Changes to a nanobody directed against a bacterial single-stranded DNA-binding protein

The target, a bacterial single-stranded DNA-binding protein, has the sequence: MRTVNKVILIGNITRDPAIKTTENGKKVALFTIATNRYYKTAEGEQKSESEFTNCVAWGNLAERCEQFLTKGKLVYAEGRLKTRIIDKED

The starting nanobody, numbered sequentially along its chain, is: QVQLVESGGGLVQAGGSLRLSCGASGTSSFLYRMGWYRQASGKQRELVASINAFDNIKYADSVKGRFTISRDNAKNTVYLQMNSLKPEDTAVYYCKALFLSEDSSYAYWGQGTQVTVSS

Structure prediction before any mutation:
Amino acid sequence: MRTVNKVILIGNITRDPAIKTTENGKKVALFTIATNRYYKTAEGEQKSESEFTNCVAWGNLAERCEQFLTKGKLVYAEGRLKTRIIDKED
Amino acid sequence: QVQLVESGGGLVQAGGSLRLSCGASGTSSFLYRMGWYRQASGKQRELVASINAFDNIKYADSVKGRFTISRDNAKNTVYLQMNSLKPEDTAVYYCKALFLSEDSSYAYWGQGTQVTVSS
């Protein structure tokens, strides 16, 4: 059976990524991407809405995050949801 | 295998303070979330506080303002500072840890540490 679990985000990093190393030396990078949605109300008022998505990167991608990402950078991210464990419990 | 070591429980007078700690060891997986649950005699186990790797924190309403969860990433250790303790806080306190590997997640529980608050 084929299914799809794909997330694509373009947004700004909310703070410098946190970098961790597991006991076997694999790097993990943690960062949060802010995305914005803009809309008008029925009365014509301009409104915005922010969504914050927690992201985890592993291995070589984590090393690149460590090297190149800082607070405020605009990033393109592709990944998958792990809603059962991560997103629901946070 | 994963080992969760709880400490800091004991007997304390109402109004007093205790600090629980829970250290995690024995895995190459990434420690994503730790939390404290408690179970009073004859009651269901309830969440007290949790903190994840993004520093998102949750508290039970009954402890908000009195308890503080924090972590020390260098030691894979989480702390629960319990202030202004009440007899209602008497329970066995359990540490729970959620670990991630690249493709999976795993949850583990500690053995529990007794906290008794007397008047």
């Amino acid at each position: 059976m084929r299914t799809v679990n794909k997330v694509i985000l373009i947004g700004n990093i909310t703070r410098d990524p946190a970098i961790k190393t597991t006991e076997n030396g694999k790097k993990v990078a943690l960062f949060t991407i802010a995305t914005n949605r803009y809309y008008k109300t029925a009365e014509g008022e301009q409104k915005s809405e922010s969504e914050f998505t927690n992201c985890v990167a592993w291995g070589n991608l984590a090393e690149r995050c460590e090297q190149f990402l800082t607070k405020g950078k605009l990033v393109y991210a592709e990944g998958r949801l792990k809603t059962r464990i991560i997103d629901k419990e946070d | 295998q994963v080992q969760l070591v709880e400490s800091g429980g004991g007997l304390v007078q109402a109004g007093g303070s205790l600090r629980l700690s829970c250290g995690a060891s024995g895995t190459s997986s990434f420690l994503y979330r730790m939390g404290w649950y408690r179970q009073a005699s004859g009651k269901q186990r309830e969440l007290v506080a949790s903190i994840n790797a993004f520093d998102n924190i949750k508290y039970a309403d009954s402890v908000k303002g009195r308890f503080t969860i924090s972590r020390d990433n260098a030691k894979n250790t989480v702390y629960l500072q319990m202030n202004s303790l009440k007899p209602e806080d008497t329970a066995v306190y359990y540490c729970k840890a959620l670990f991630l590997s690249e493709d999976s997640s795993y949850a583990y529980w500690g053995q529990g540490t007794q906290v008794t608050v007397s008047s």

All structures and outcomes described here come from model predictions, and none from experiment.

The F30H and R33N substitutions in CDR1 are predicted to reduce affinity relative to the incumbent, the best design so far, which is initially the starting nanobody. Binder F30 lies against target K20, V28, L30 and W58, while binder R33 forms a salt bridge with target D90. The mutant cannot be placed reliably. A polar histidine may suit that largely hydrophobic patch poorly, although asparagine also removes a charge.

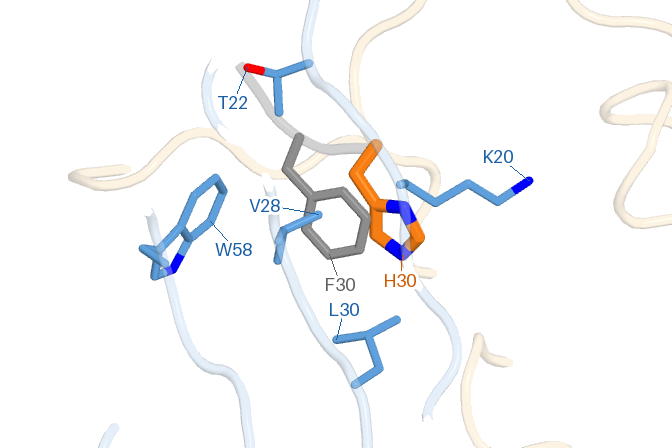
F30H beside target K20, V28, L30 and W58, with the old side chain gray, the new one orange and target residues blue. Only one of the repeated predictions is pictured each time, with dashes for its possible hydrogen bonds; the text counts only contacts that most of the models share.

S28Y, S29L and S101A yield a binder expected to grip the target far less firmly than the incumbent. In CDR1, S28 rests against target N24 and S29 grazes target T22; in CDR3, S101 skims target W58 and K82. No dependable pose emerges. The two larger CDR1 residues may crowd the target, but their effects cannot be separated.

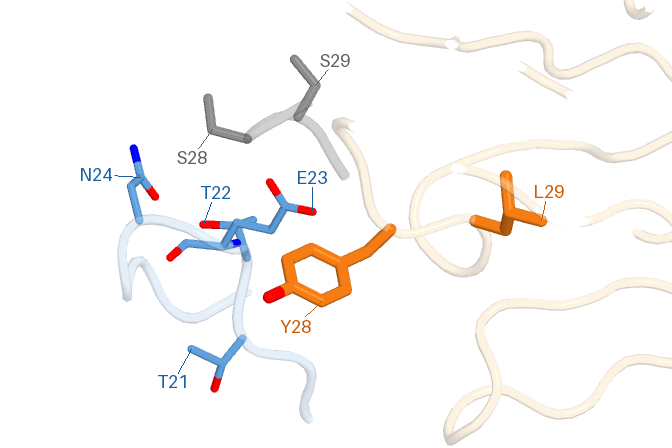
S28Y and S29L overlaid on the incumbent's pose, near target T21, T22, E23 and N24.

The model suggests that K58R in CDR2 and S104M in CDR3 leave affinity about where it was. The arginine only brushes target E89 and D90, where the lysine made no lasting contact. Binder M104 turns a glancing contact with target K82 into a backbone hydrogen bond, and binder K96 pairs with target D87. These additions bring no evident benefit, and the incumbent stays.

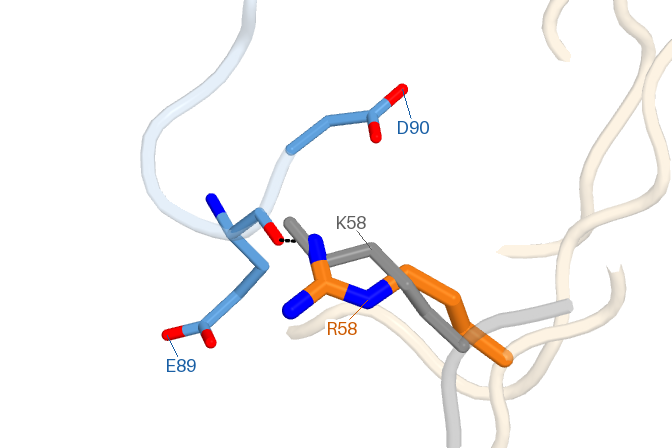
K58R with target E89 and D90.

Per the model, F30L with S105Y probably does not alter affinity. Leucine keeps the contact with target K20 but gives up V28, L30 and W58. In CDR3, binder Y105 settles against target T83 and R84, which the serine did not engage. A gain at one site may offset a loss at the other, and neither change is kept.

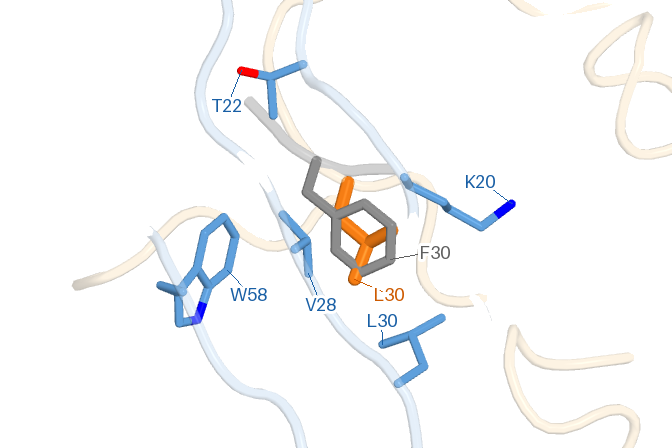
F30L with target K20, V28, L30 and W58.

The predicted annotation for R33K with S101F is affinity-neutral. The shorter lysine loses the salt bridge to target D90, while binder F101 gains a backbone hydrogen bond to target K82. The bridge thus seems dispensable in this setting, perhaps because exposed charges are already well satisfied by water. The incumbent is unchanged.

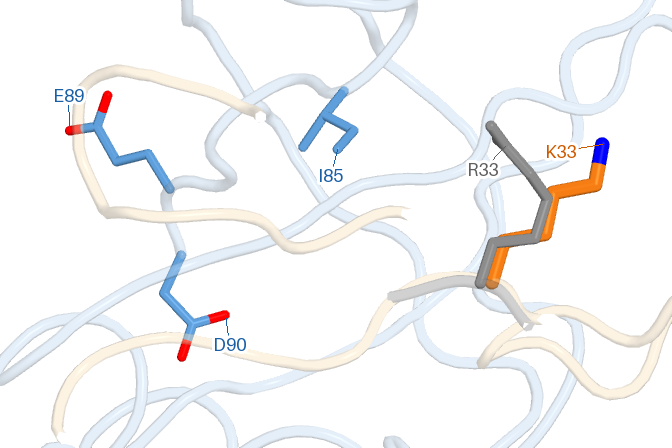
R33K with target I85, E89 and D90.

As a variant of the incumbent, the mutant carrying S28N and L100E is predicted to be a stronger binder. The amide of binder N28 hydrogen-bonds to target N24, which the serine merely rested against. In CDR3, position 100 trades hydrophobic contact with target W58 for salt bridges to target K82 and R84, a natural match for a carboxylate. Binder T27 also gains a backbone hydrogen bond with target N24. Either change could account for the gain, and both pass into the new incumbent.

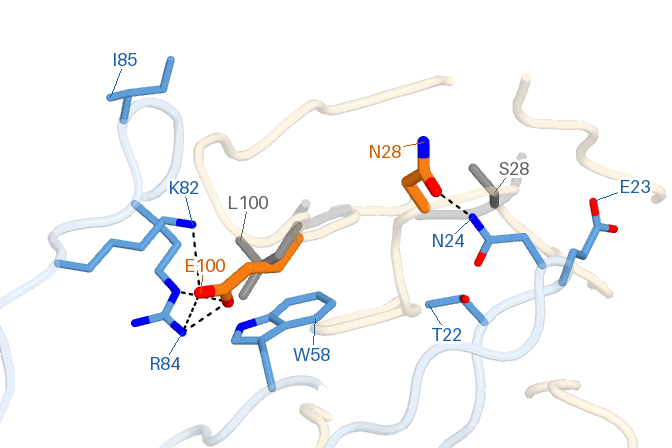
L100E and S28N with target N24, W58, K82 and R84.

The S29A and A107R substitutions greatly reduce predicted affinity. Binder S29 only grazes target T22, and A107, in CDR3, sits against target I86. The mutant has no trustworthy pose, so it is unclear whether the lost hydroxyl or the long, charged arginine is responsible.

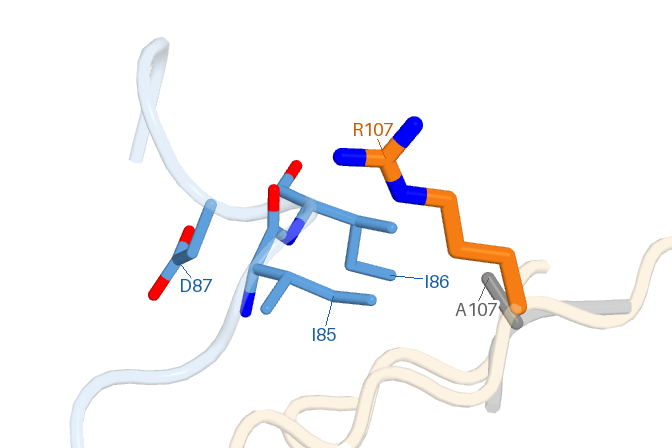
A107R overlaid on the incumbent's pose, near target I85, I86 and D87.

Y32D, F54D and S101G yield a binder modelled to grip much less firmly. In the incumbent, Y32 of CDR1 leans on target R84, F54 of CDR2 covers target L30, F31 and N54, and the backbone at S101 bonds to target K82. The model finds no convincing placement for the mutant. Exchanging two rings for small carboxylates plausibly strips away packing surface, and glycine may loosen CDR3.

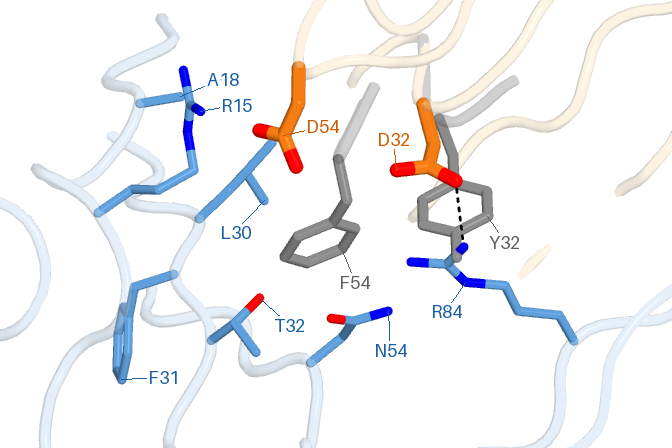
F54D and Y32D with target R15, L30, F31, N54 and R84.

The model suggests that A53W, F54L and S105F leave affinity far lower than before. Binder A53 lies just within reach of target K20 and L30, and binder S105 of target K82 and R84. Again the pose is uncertain. Tryptophan may be too bulky at position 53, while leucine at 54 lacks the flat ring that spreads across the target's strands.

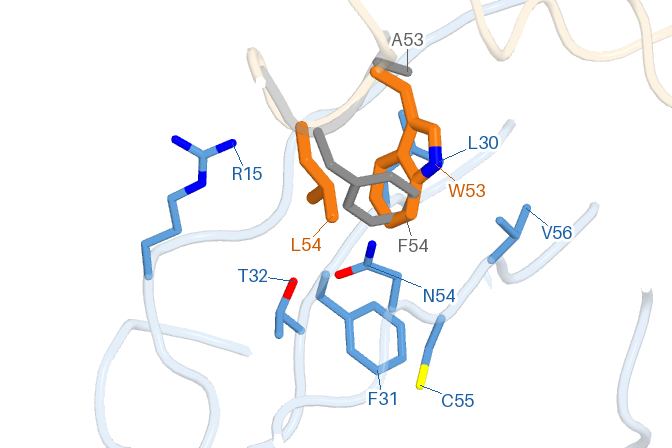
F54L and A53W overlaid on the incumbent's pose, near target L30, F31, N54 and V56.

Per the model, the combination of T27S, F54L and D103Y probably lowers affinity. Binder S27, in CDR1, retains the backbone bonds to target T22 and N24 but loses packing with N24, and Y103, in CDR3, makes only slight contact with target R80 and K82. Of the F54 contacts, leucine keeps just target L30, and neighbouring binder D55 loses its salt bridge to target R15. This weakened CDR2 site is a likely, though not isolated, cause.

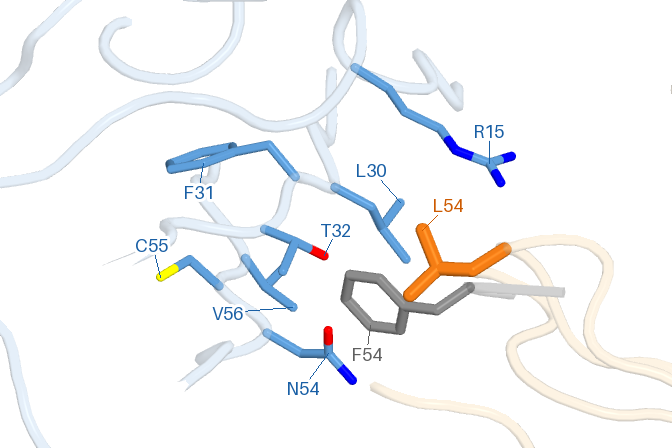
F54L with target R15, L30, F31 and N54.

For S29K, L31P and D103G, the predicted annotation is strongly affinity-reducing. The original residues only skim target T22, K20 and K82, respectively, and the mutant cannot be positioned with confidence. Such light contacts do not explain the loss; proline and glycine may instead disturb the shapes of CDR1 and CDR3.

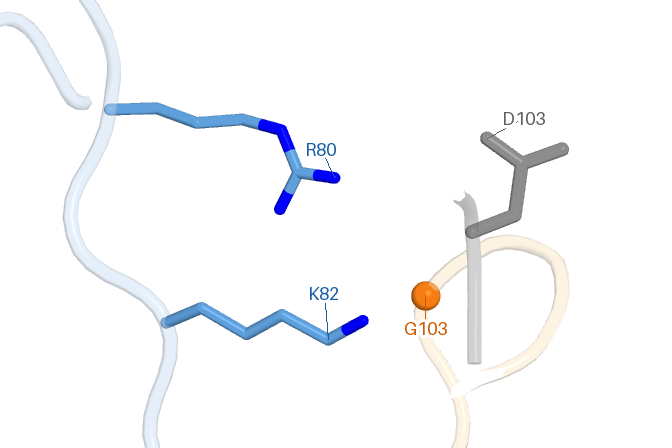
D103G overlaid on the incumbent's pose, near target R80 and K82.

With T27E, Y32F and E100Y, the mutant is expected to be about as effective a binder as the incumbent. Binder E27 preserves the backbone pairing with target N24, whereas F32 loses contact with target R84. Binder Y100 forfeits both salt bridges but lies against that arginine, so a ring may partly stand in for the charge. None of these changes is retained.

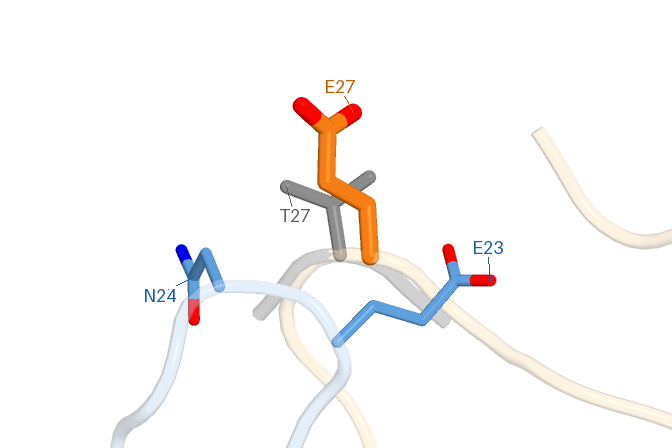
T27E with target E23 and N24.

The S29A and S101Y substitutions are predicted to reduce affinity sharply. Binder S101 had a backbone hydrogen bond to target K82, and the mutant has no reliable pose to compare. Every mutant altering S29 has so far fared very poorly. Despite its slight contact with target T22, this serine may support the conformation of CDR1, though it has never been changed alone.

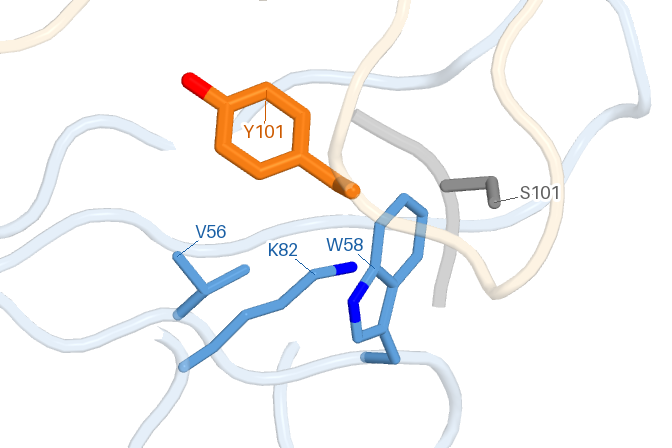
S101Y with target V56, W58 and K82.

R33Y and A107R yield a binder predicted to grip the target more firmly than the incumbent. Binder Y33 exchanges the salt bridge with target D90 for packing against the hydrophobic target I86. Binder R107 gives up the alanine's contact with I86 and hydrogen-bonds to the backbone of target I85, so the two changes may complement each other. Both are carried forward. The arginine is evidently acceptable here, which casts further suspicion on its earlier partner, S29A.

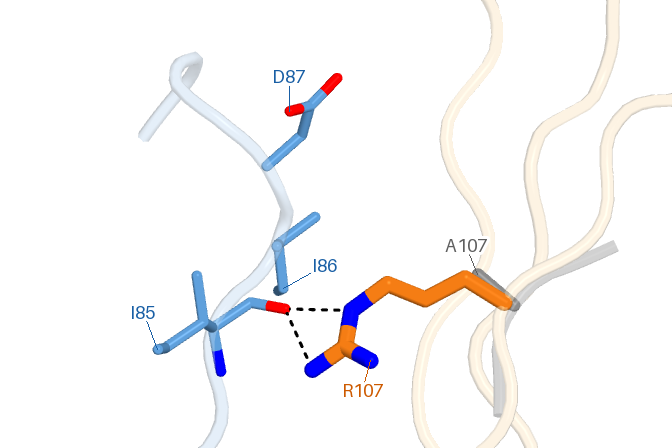
A107R with target I85, I86 and D87.

The model suggests that F30I and Y33F leave affinity lower than before. Binder F33 still meets target I86, but I30 keeps only target K20, V28 and L30, losing V56 and W58. Like leucine before it, isoleucine covers less of this patch than phenylalanine. That is the likelier explanation, although the missing hydroxyl at position 33 may contribute.

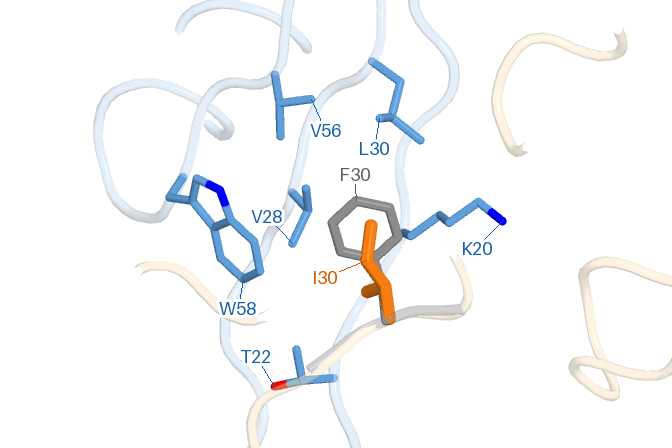
F30I with target K20, V28, L30, V56 and W58.

Per the model, G26P, F99W and S101Y together probably boost affinity by a large margin. Where the serine had only faint contacts, binder Y101 packs against target E23, K26 and W58 and hydrogen-bonds to N24 and the backbone of E23. In the same loop, W99 offers target E23 a hydrogen bond that phenylalanine cannot make. P26 has no persistent contact but may stiffen CDR1, where T27 now bonds to target K20 and S29 to target E23. All three changes enter the incumbent. The earlier poor result with S101Y may therefore reflect S29A or the absence of these partners.

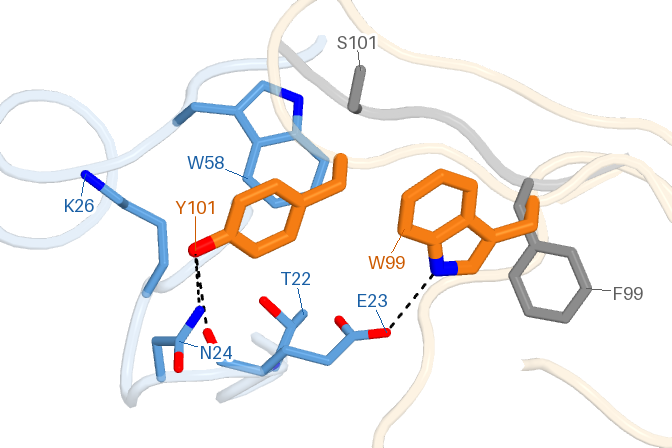
S101Y and F99W with target E23, N24, K26 and W58.

The annotation predicted for Y32H with Y101R is affinity-reducing. Binder H32 keeps the contact with target R84 and adds a hydrogen bond. Binder R101 forms a salt bridge with target E23 but abandons the tyrosine's packing and hydrogen bonds, and binder S29 loses its bond to E23. One charge pair seems a poor exchange for a ring that engages several neighbours.

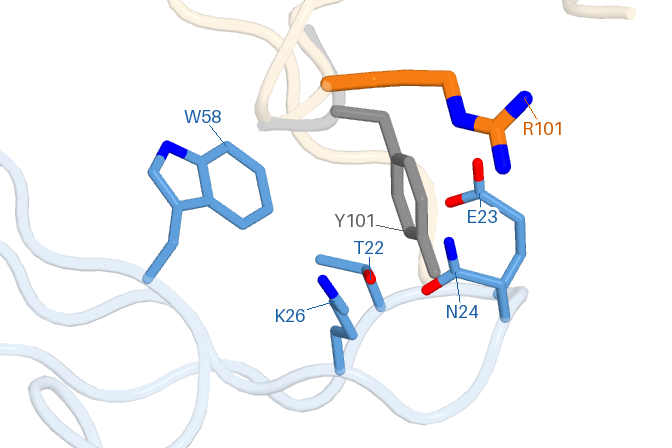
Y101R with target E23, N24, K26 and W58.

Compared with the incumbent, the mutant bearing S29G, F54I and L98I is predicted to be a much weaker binder. Binder G29 cannot make the serine's hydrogen bond to target E23. Binder I54 gains a backbone bond to target R15 but packs only against L30, and I98, in CDR3, keeps target I86 while losing R84. The pose shifts and binder D55 loses its salt bridge, so the damage is probably shared among several sites.

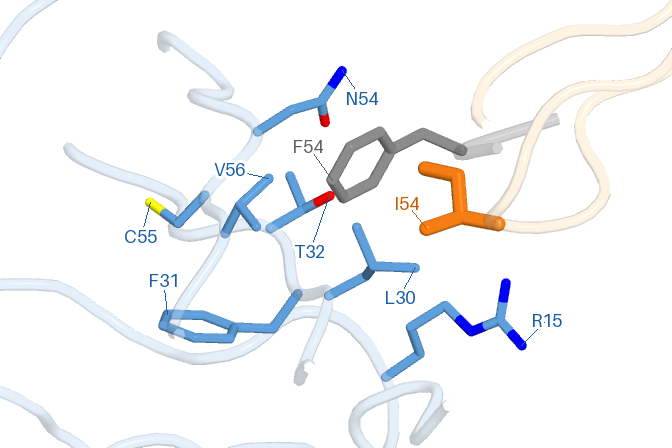
F54I with target R15, L30, F31, N54, C55 and V56.

The best design overall carries G26P, S28N, R33Y, F99W, L100E, S101Y and A107R, and is predicted, with a confidently modelled interface, to bind far better than the starting nanobody: QVQLVESGGGLVQAGGSLRLSCGASPTNSFLYYMGWYRQASGKQRELVASINAFDNIKYADSVKGRFTISRDNAKNTVYLQMNSLKPEDTAVYYCKALWEYEDSSYRYWGQGTQVTVSS

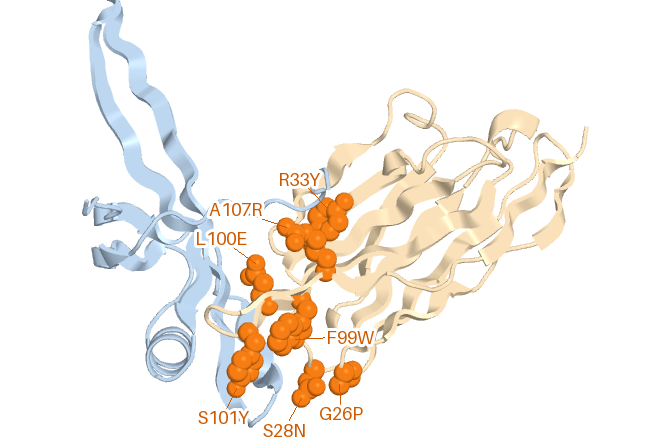
The whole final complex, with the target pale blue, the binder pale orange and side chains that differ from the start as orange spheres.

The predictions favor aromatic coverage of the target's strands: binder F30 over target K20, V28, L30 and W58, and binder F54 over target L30, F31, N54, C55 and V56. They also favor rings that can hydrogen-bond around target E23 and N24, as binder W99 and Y101 do, with a small serine at position 29. Target I86 suits the hydrophobic surfaces of binder Y33 and L98, while the adjacent target backbone accepts hydrogen bonds from binder K96 and R107. Acidic binder residues complement the basic target positions, pairing D55 with R15, E100 with R84, E102 with K26 and D103 with R80, although a mutant with tyrosine at 100 does about as well.

The predictions argue against replacing F54 or S29, and against trading the ring of Y101 for a charge. Smaller side chains at position 30 at best break even. Because every mutant combines several changes, these preferences remain inferences, but together they favor broad packing supported by hydrogen bonds over the simple addition of salt bridges.